# Nanobody changes against an Amphibalanus amphitrite peptidase A2 domain-containing protein

Target sequence: MFTDRGRRPPLMVPVALDGQKVEMELDTGATLSVCSDAGFRQLWPCGGPKLEPCSVKLKTYSGEQLPVMGQAAVNVQYGGQAQRLPLIVVEGGGPWLFGRNWLGHIRLDWPSIC

Starting nanobody, numbered sequentially: QVQLVESGGGSVQAGGSLRLSCAASGSTDLINMMGWYRQAPGKQRELVAAIILYVLIYYADFVKGRFTISRDNAKNTVYLQMNSLKPEDTAVYYCKAKTTSRENRLLTYNYWGQGTQVTVSS

Predicted starting complex, target first:
Amino acid sequence: MFTDRGRRPPLMVPVALDGQKVEMELDTGATLSVCSDAGFRQLWPCGGPKLEPCSVKLKTYSGEQLPVMGQAAVNVQYGGQAQRLPLIVVEGGGPWLFGRNWLGHIRLDWPSIC
Amino acid sequence: QVQLVESGGGSVQAGGSLRLSCAASGSTDLINMMGWYRQAPGKQRELVAAIILYVLIYYADFVKGRFTISRDNAKNTVYLQMNSLKPEDTAVYYCKAKTTSRENRLLTYNYWGQGTQVTVSS
């Protein structure tokens, strides 16, 4: 899910999730890191990490509920860093969002991103 | 298209202070990063400080604690307050802005200011 109408242009963070490369949109308005189920199936067409039940409620900036399908623990690799972090999977076709919960664990290479 | 105008450079003695300004004009709603780079003669241009997505702040290790980057939200202007200046801070300082395309948010463009000279004498 996108964070909004009038949304700022994205900055992209290249990561590997369980060894699969993906470009994620850095979203400081998002508390959690999120992908769509379409994106999930596209990244892992033969099955990905196990989705577990998740009671988290997510909203767009406009206040619309995002249907959460589950949560997966993924091995996030960036540069020489590796962390096992939660990824929320939502229904739809929205972007891959790198949220604040991952910023606390992954040190971004700002000279490269900028 | 974005235009960047720097000001505030000059000469100062070691231990002194300067405040750089970078005013952005044009398609400023498309900007997702503004920051300061510097380049001393014979050296590569290096990132000094940046404001990313209007909320995240980065400082290079060599300037942390002495410089402060800030933004005036109303003016699309970014400042670099430079305190406790050292002769090794002598360089041309450049403002940079990154934008996206109106047609494709994944296409990015970089805009640079003309540069402003900072000279710190011992």

All structures and outcomes were computed, not measured by experiment.

## CDR2, CDR3 and the target's loops

Round 1 combined p.Tyr54Arg in CDR2 with p.Arg105Pro in CDR3. Tyr54 had rested on target Arg8, while Arg105 touched target Pro10 and formed a salt bridge with target Glu25. With both in place, the binder was predicted to outbind the starting design and became the current lead. Arg54 met target Arg8 despite their like charges. Pro105 lay against target Pro10 and Met12, and binder Thr100 gained a hydrogen bond to the Pro10 backbone. This nonpolar fit may have outweighed the lost salt bridge.

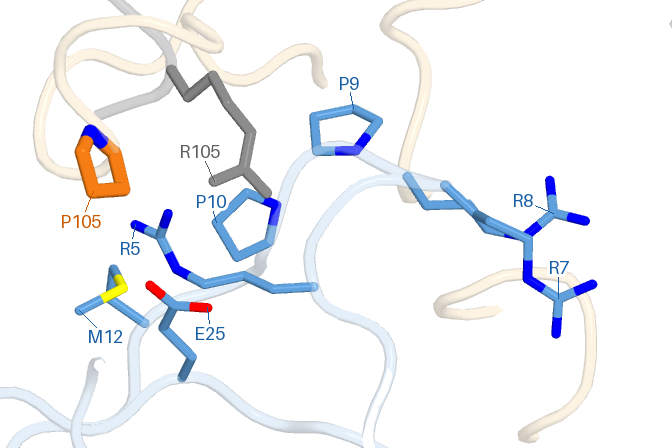
The p.Arg105Pro change near target Pro10, Met12 and Glu25, with the old side chain gray, the new one orange and target residues blue. Only one of the repeated predictions is pictured each time, with dashes for its possible hydrogen bonds; the text follows the consensus of the predictions, so the two can differ.

Round 2 made p.Leu53Ile, p.Arg54Glu and p.Leu56Phe. Leu53 had contacted target Leu11 and Leu26, Arg54 target Arg8, and Leu56 target Thr28 and Trp110. Predicted affinity declined sharply. Phe56 added target Leu26, but Ile53 lost it, and Glu54 only grazed target Arg8. Binder Val55 and Thr100 also lost contacts, suggesting that the reshaped loop sat poorly.

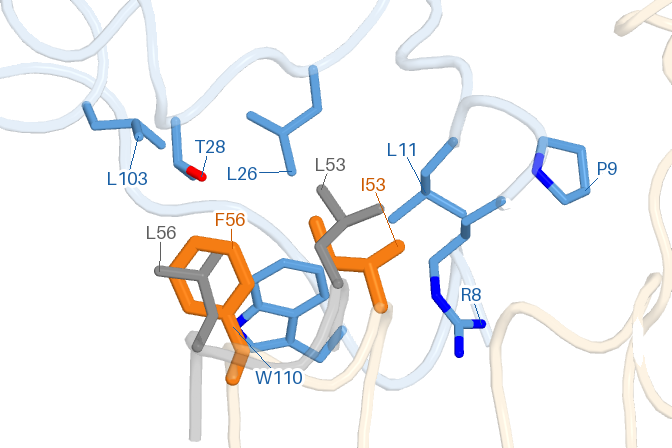
The p.Leu53Ile and p.Leu56Phe changes near target Leu11, Leu26, Thr28 and Trp110.

Round 3 paired p.Val55Glu with p.Thr100Pro. Val55 had touched target Thr28, and Thr100 target Pro10. In the model, the pair rendered the binder less sticky. Glu55 hydrogen-bonded to target Thr28 and Pro100 met target Pro9, but the pose shifted. CDR1 gained the target's N-terminus while CDR3 lost target Met12 and Glu23, apparently a poor exchange.

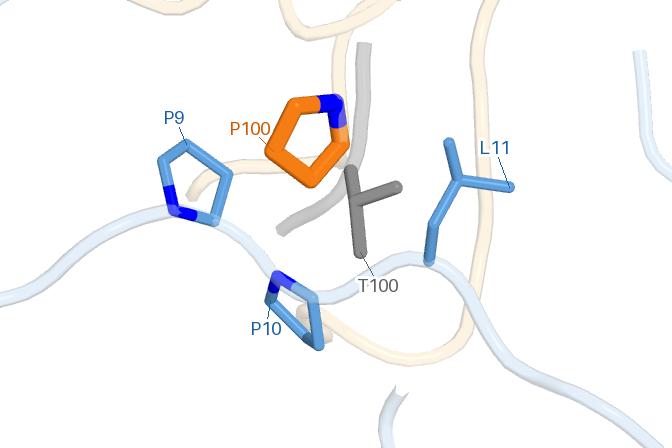
The p.Thr100Pro change near target Pro9, Pro10 and Leu11.

## Around target Leu11 and the C-terminus

Round 4 introduced p.Met33Lys in CDR1 and p.Arg54Asp. Met33 had lain against target Cys114, and Arg54 against target Arg8. With these in place, the binder was predicted to fall far short of the current lead. No reliable pose emerged. Burying a charge at position 33 may have been costly, and an acid facing target Arg8 did not rescue the pair.

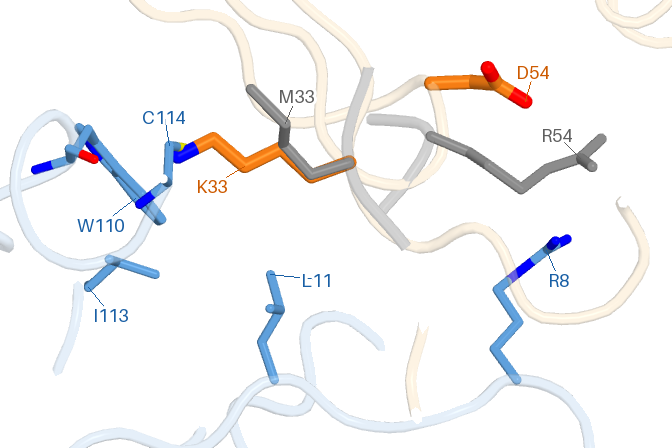
The p.Met33Lys and p.Arg54Asp changes, overlaid on the earlier pose, near target Arg8 and Cys114.

Round 5 made p.Ile52Phe, p.Thr100Phe and p.Pro105Lys. Ile52 had sat among target Leu11, Trp110 and Cys114, Thr100 on target Pro10, and Pro105 on target Pro10 and Met12. Computed affinity dropped steeply, and the binder could not be placed with confidence. The rings may have crowded the interface, or lysine may have suited its nonpolar neighbours poorly.

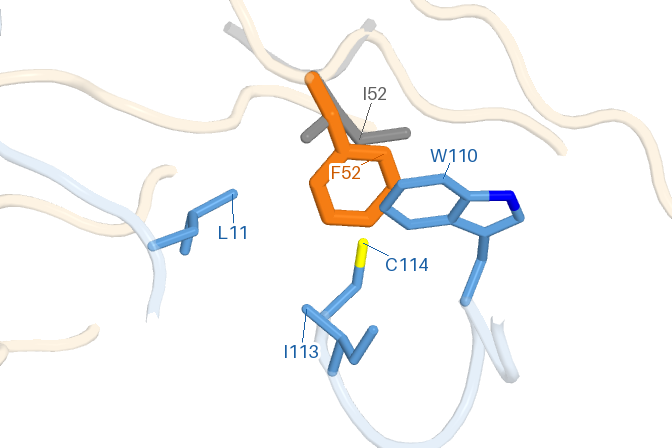
The p.Ile52Phe change, overlaid on the earlier pose, near target Leu11, Trp110 and Cys114.

Round 6 paired p.Ile31Phe with p.Tyr58Lys. Ile31 had only brushed target Pro9, whereas Tyr58 lay against target Trp110 and Pro111. The changes left the modelled binder far less sticky, with no dependable pose. A flexible, charged lysine was plausibly a poor substitute for a flat ring against those target rings.

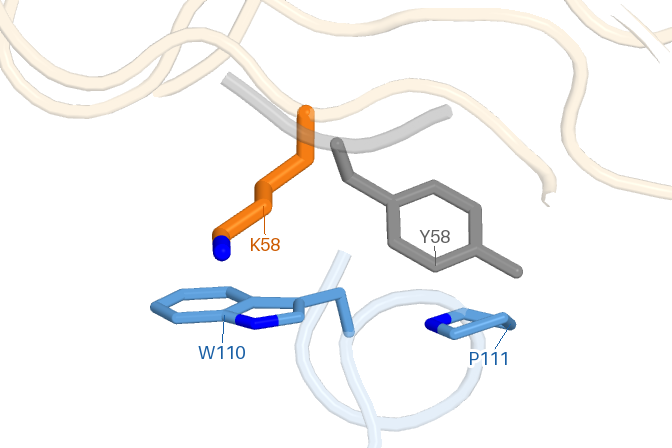
The p.Tyr58Lys change near target Trp110 and Pro111.

## The target's Pro9 to Met12 stretch and Trp110

Round 7 combined p.Asn32Asp and p.Leu106Tyr. Asn32 had hydrogen-bonded to the backbone of target Pro10 and touched target Leu11; Leu106 had contacted target Met12 and Glu23. This binder was expected to underperform the current lead by a wide margin, and its placement was uncertain. Aspartate cannot donate a hydrogen bond as asparagine does, a possible cause alongside tyrosine's bulk.

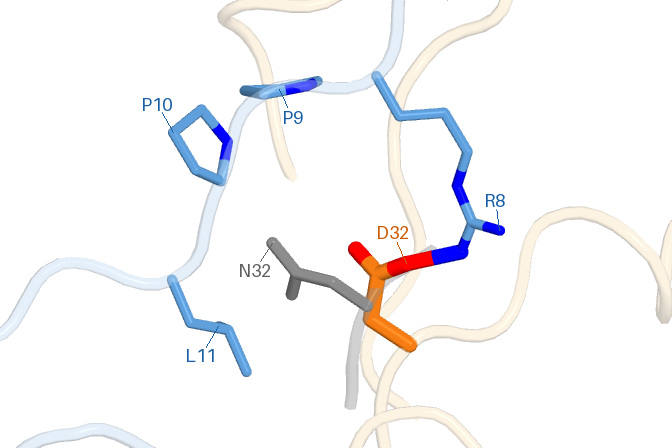
The p.Asn32Asp change near target Pro9, Pro10 and Leu11.

Round 8 made p.Arg54Tyr, p.Thr100Pro and p.Leu107Ile. Arg54 had faced target Arg8, Thr100 had bonded to the target Pro10 backbone, and Leu107 had no steady contact. Predicted affinity improved, and the variant became the current lead. Pro100 nestled against target Pro9 and Pro10, while neither Tyr54 nor Ile107 held a contact. Proline packing and relief of charge repulsion could both have helped. The result also cast suspicion on Glu55 in round 3.

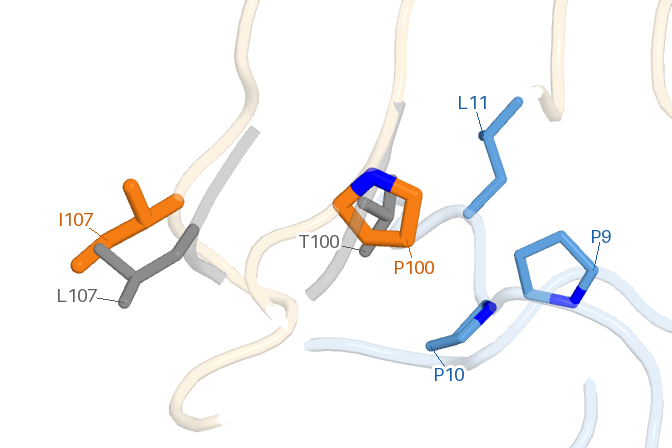
The p.Thr100Pro and p.Leu107Ile changes, with target Pro9, Pro10 and Leu11.

Round 9 paired p.Leu30Gly with p.Tyr58Asp. Leu30 had skimmed target Pro9, and Tyr58 had covered target Trp110 and Pro111. In the model, the binder became much less sticky and found no convincing pose. A short acid probably could not replace the ring's packing, though glycine might also have loosened CDR1.

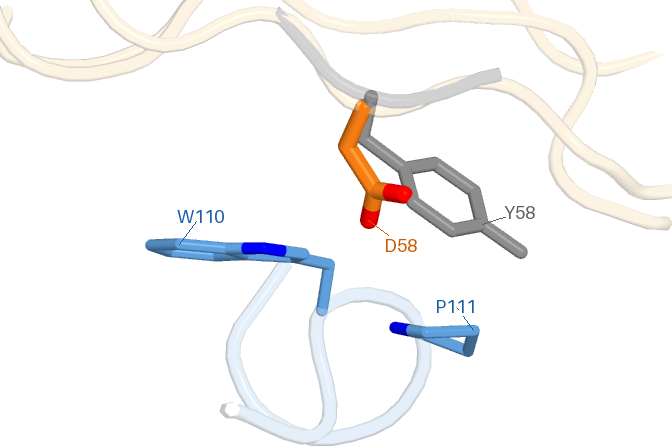
The p.Tyr58Asp change, overlaid on the earlier pose, near target Trp110 and Pro111.

Round 10 combined p.Tyr58Asp with p.Leu106Pro, replacing side chains that had touched target Trp110 and Pro111, and target Met12 and Glu23, respectively. With both in place, the binder was predicted to trail the current lead badly, again without a reliable pose. Asp58 was the shared suspect, although proline could also have distorted CDR3.

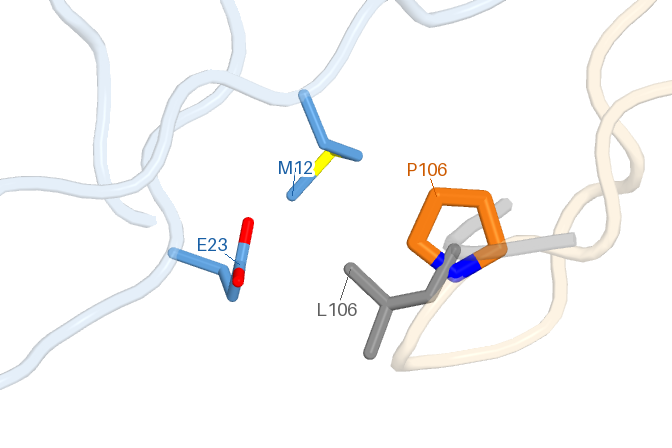
The p.Leu106Pro change, overlaid on the earlier pose, near target Met12 and Glu23.

Round 11 made p.Pro100Val and p.Arg102Lys. Pro100 had contacted target Pro9 and Pro10; Arg102 had no stable partner. Computed affinity held about steady, and the current lead was kept. Val100 retained only target Pro9, Lys102 stayed free, and binder Asn32 and Pro105 lost some packing. The contacts did not explain why this cost so little.

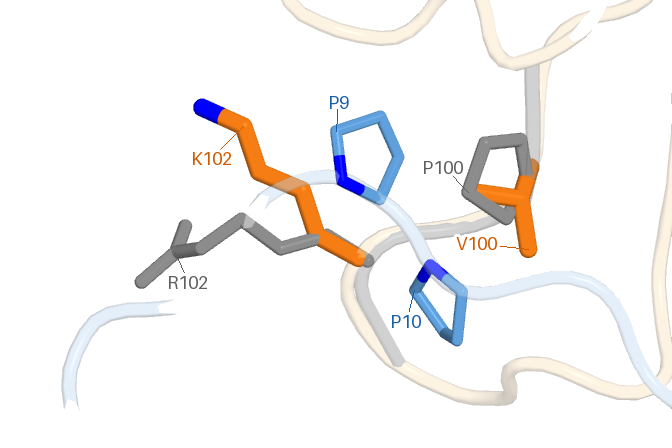
The p.Pro100Val and p.Arg102Lys changes, with target Pro9 and Pro10.

Round 12 introduced p.Leu30Glu and p.Asn32Val. Leu30 had grazed target Pro9, while Asn32 touched target Pro9 and Leu11 and bonded to the Pro10 backbone. The pair made the modelled binder less sticky. Glu30 scarcely reached target Arg8 and Pro9, and Val32 only brushed target Pro9 and Leu11. Losing the hydrogen bond was a likely cause.

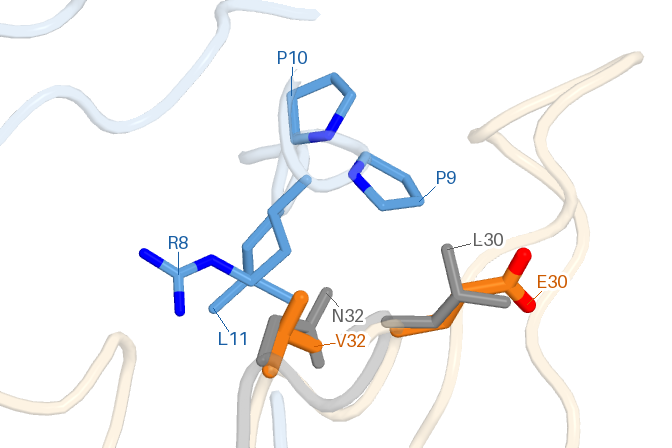
The p.Asn32Val and p.Leu30Glu changes near target Arg8, Pro9, Pro10 and Leu11.

Round 13 paired p.Asn32Trp with p.Leu53Phe. Asn32 had engaged target Pro9 through Leu11, and Leu53 target Leu11 and Leu26. With these in place, the binder was predicted to bind far more weakly than the current lead. No trustworthy pose formed, perhaps because large rings crowded target Leu11 and the asparagine's hydrogen bond was gone.

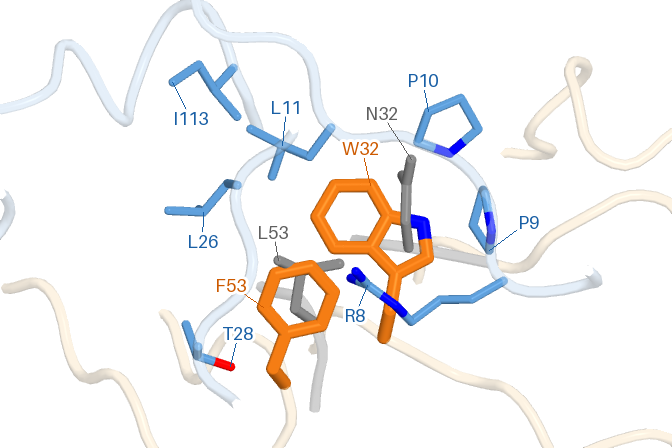
The p.Leu53Phe and p.Asn32Trp changes near target Pro10, Leu11 and Leu26.

Round 14 made p.Tyr58Asn and p.Pro100Ala. Tyr58 had rested on target Trp110 and Pro111, and Pro100 on target Pro9 and Pro10. Predicted affinity declined. The pose moved, with Asn58 keeping only target Trp110 and Ala100 only target Pro9. The smaller side chains presumably gave up more packing than new contacts elsewhere restored.

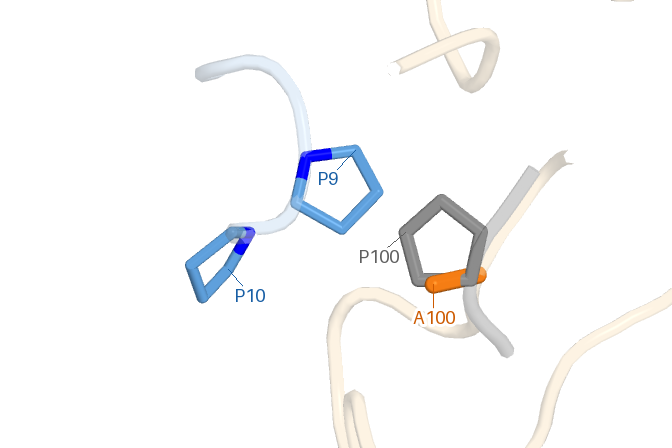
The p.Pro100Ala change near target Pro9 and Pro10.

Round 15 combined p.Asn32Gly, p.Leu56Phe and p.Tyr58His. Asn32 had bonded to the target Pro10 backbone, Leu56 had touched target Thr28 and Trp110, and Tyr58 target Trp110 and Pro111. The modelled binder became far less sticky, with its pose unresolved. Removing the hydrogen bond while reshaping the surface against target Trp110 was probably too disruptive.

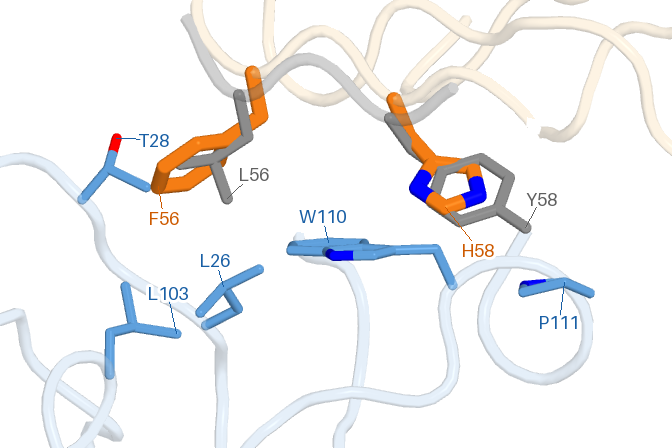
The p.Leu56Phe and p.Tyr58His changes near target Thr28, Trp110 and Pro111.

## The target's N-terminal side

Round 16 paired p.Tyr54Ile with p.Ser101Asp. Neither old residue had held a steady target contact. With both in place, the binder was predicted to outbind the current lead, and replaced it. Ile54 packed against target Met1, Asp4 and Arg8, while Asp101 made no lasting contact. Binder Ile31 and Met34 also met target Met1, Ile31 adding a backbone-to-backbone hydrogen bond. The compact, nonpolar isoleucine may have helped the target's N-terminus settle onto the binder.

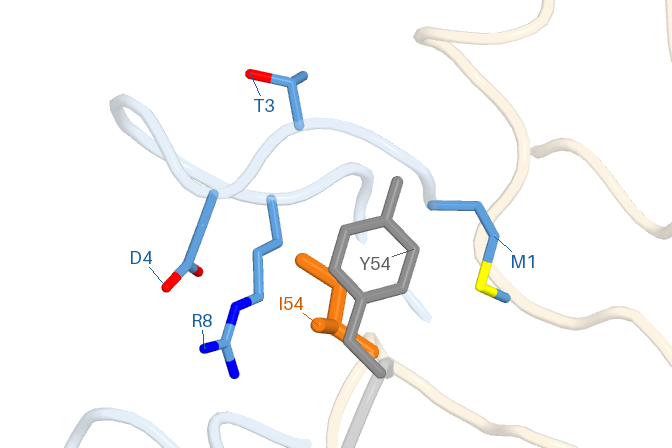
The p.Tyr54Ile change near target Met1, Asp4 and Arg8.

Round 17 made p.Met34Tyr, p.Val55Ser and p.Pro105Phe. Met34 had contacted target Met1 and Phe2, Val55 target Thr28, and Pro105 target Pro10 and Met12. Computed affinity fell sharply. Tyr34 and Ser55 held no steady contacts, and Phe105 kept only target Pro10. Binder Ile31 and Ile51 also released target Met1, suggesting that the N-terminal grip had come undone.

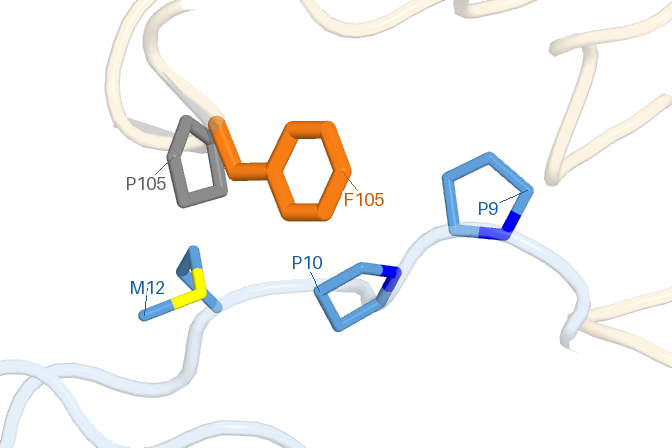
The p.Pro105Phe change near target Pro9, Pro10 and Met12.

## What the predictions favor

The best design came from round 16 and carried p.Tyr54Ile, p.Thr100Pro, p.Ser101Asp, p.Arg105Pro and p.Leu107Ile. It had a confidently modelled interface and was predicted to bind far better than the start.

Its sequence: QVQLVESGGGSVQAGGSLRLSCAASGSTDLINMMGWYRQAPGKQRELVAAIILIVLIYYADFVKGRFTISRDNAKNTVYLQMNSLKPEDTAVYYCKAKTPDRENPLITYNYWGQGTQVTVSS

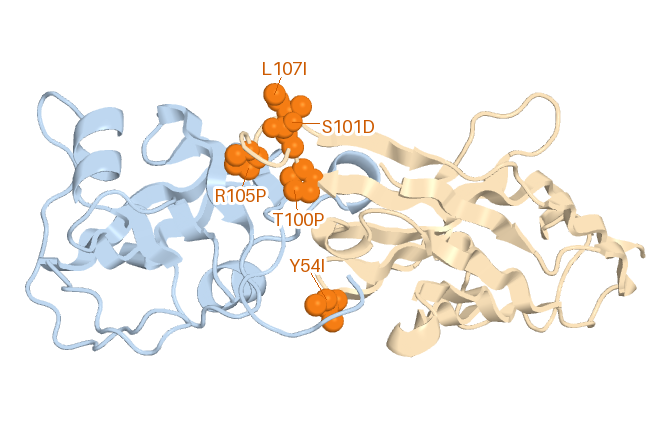
The whole final complex, with the target pale blue, the binder pale orange and side chains that differ from the start as orange spheres.

Because changes always came in groups, individual preferences remained inferences. The predictions favored compact nonpolar side chains at binder positions 100 and 105 against target Pro9, Pro10 and Met12, with proline at both and valine tolerated at 100. They favored binder Ile54 and Met34 around target Met1, and binder Asn32 as a hydrogen-bond donor to the target Pro10 backbone.

They also favored keeping binder Tyr58 against target Trp110 and Pro111, and nonaromatic, hydrophobic side chains at binder positions 33, 52, 53, 55, 56 and 106. Binder Tyr37 and Lys96, never varied, hydrogen-bonded to the backbone of target Cys114. The predictions argued against replacing Asn32 or Tyr58, forcing aromatic rings into aliphatic sites, or adding acids to CDR2, even opposite target Arg8.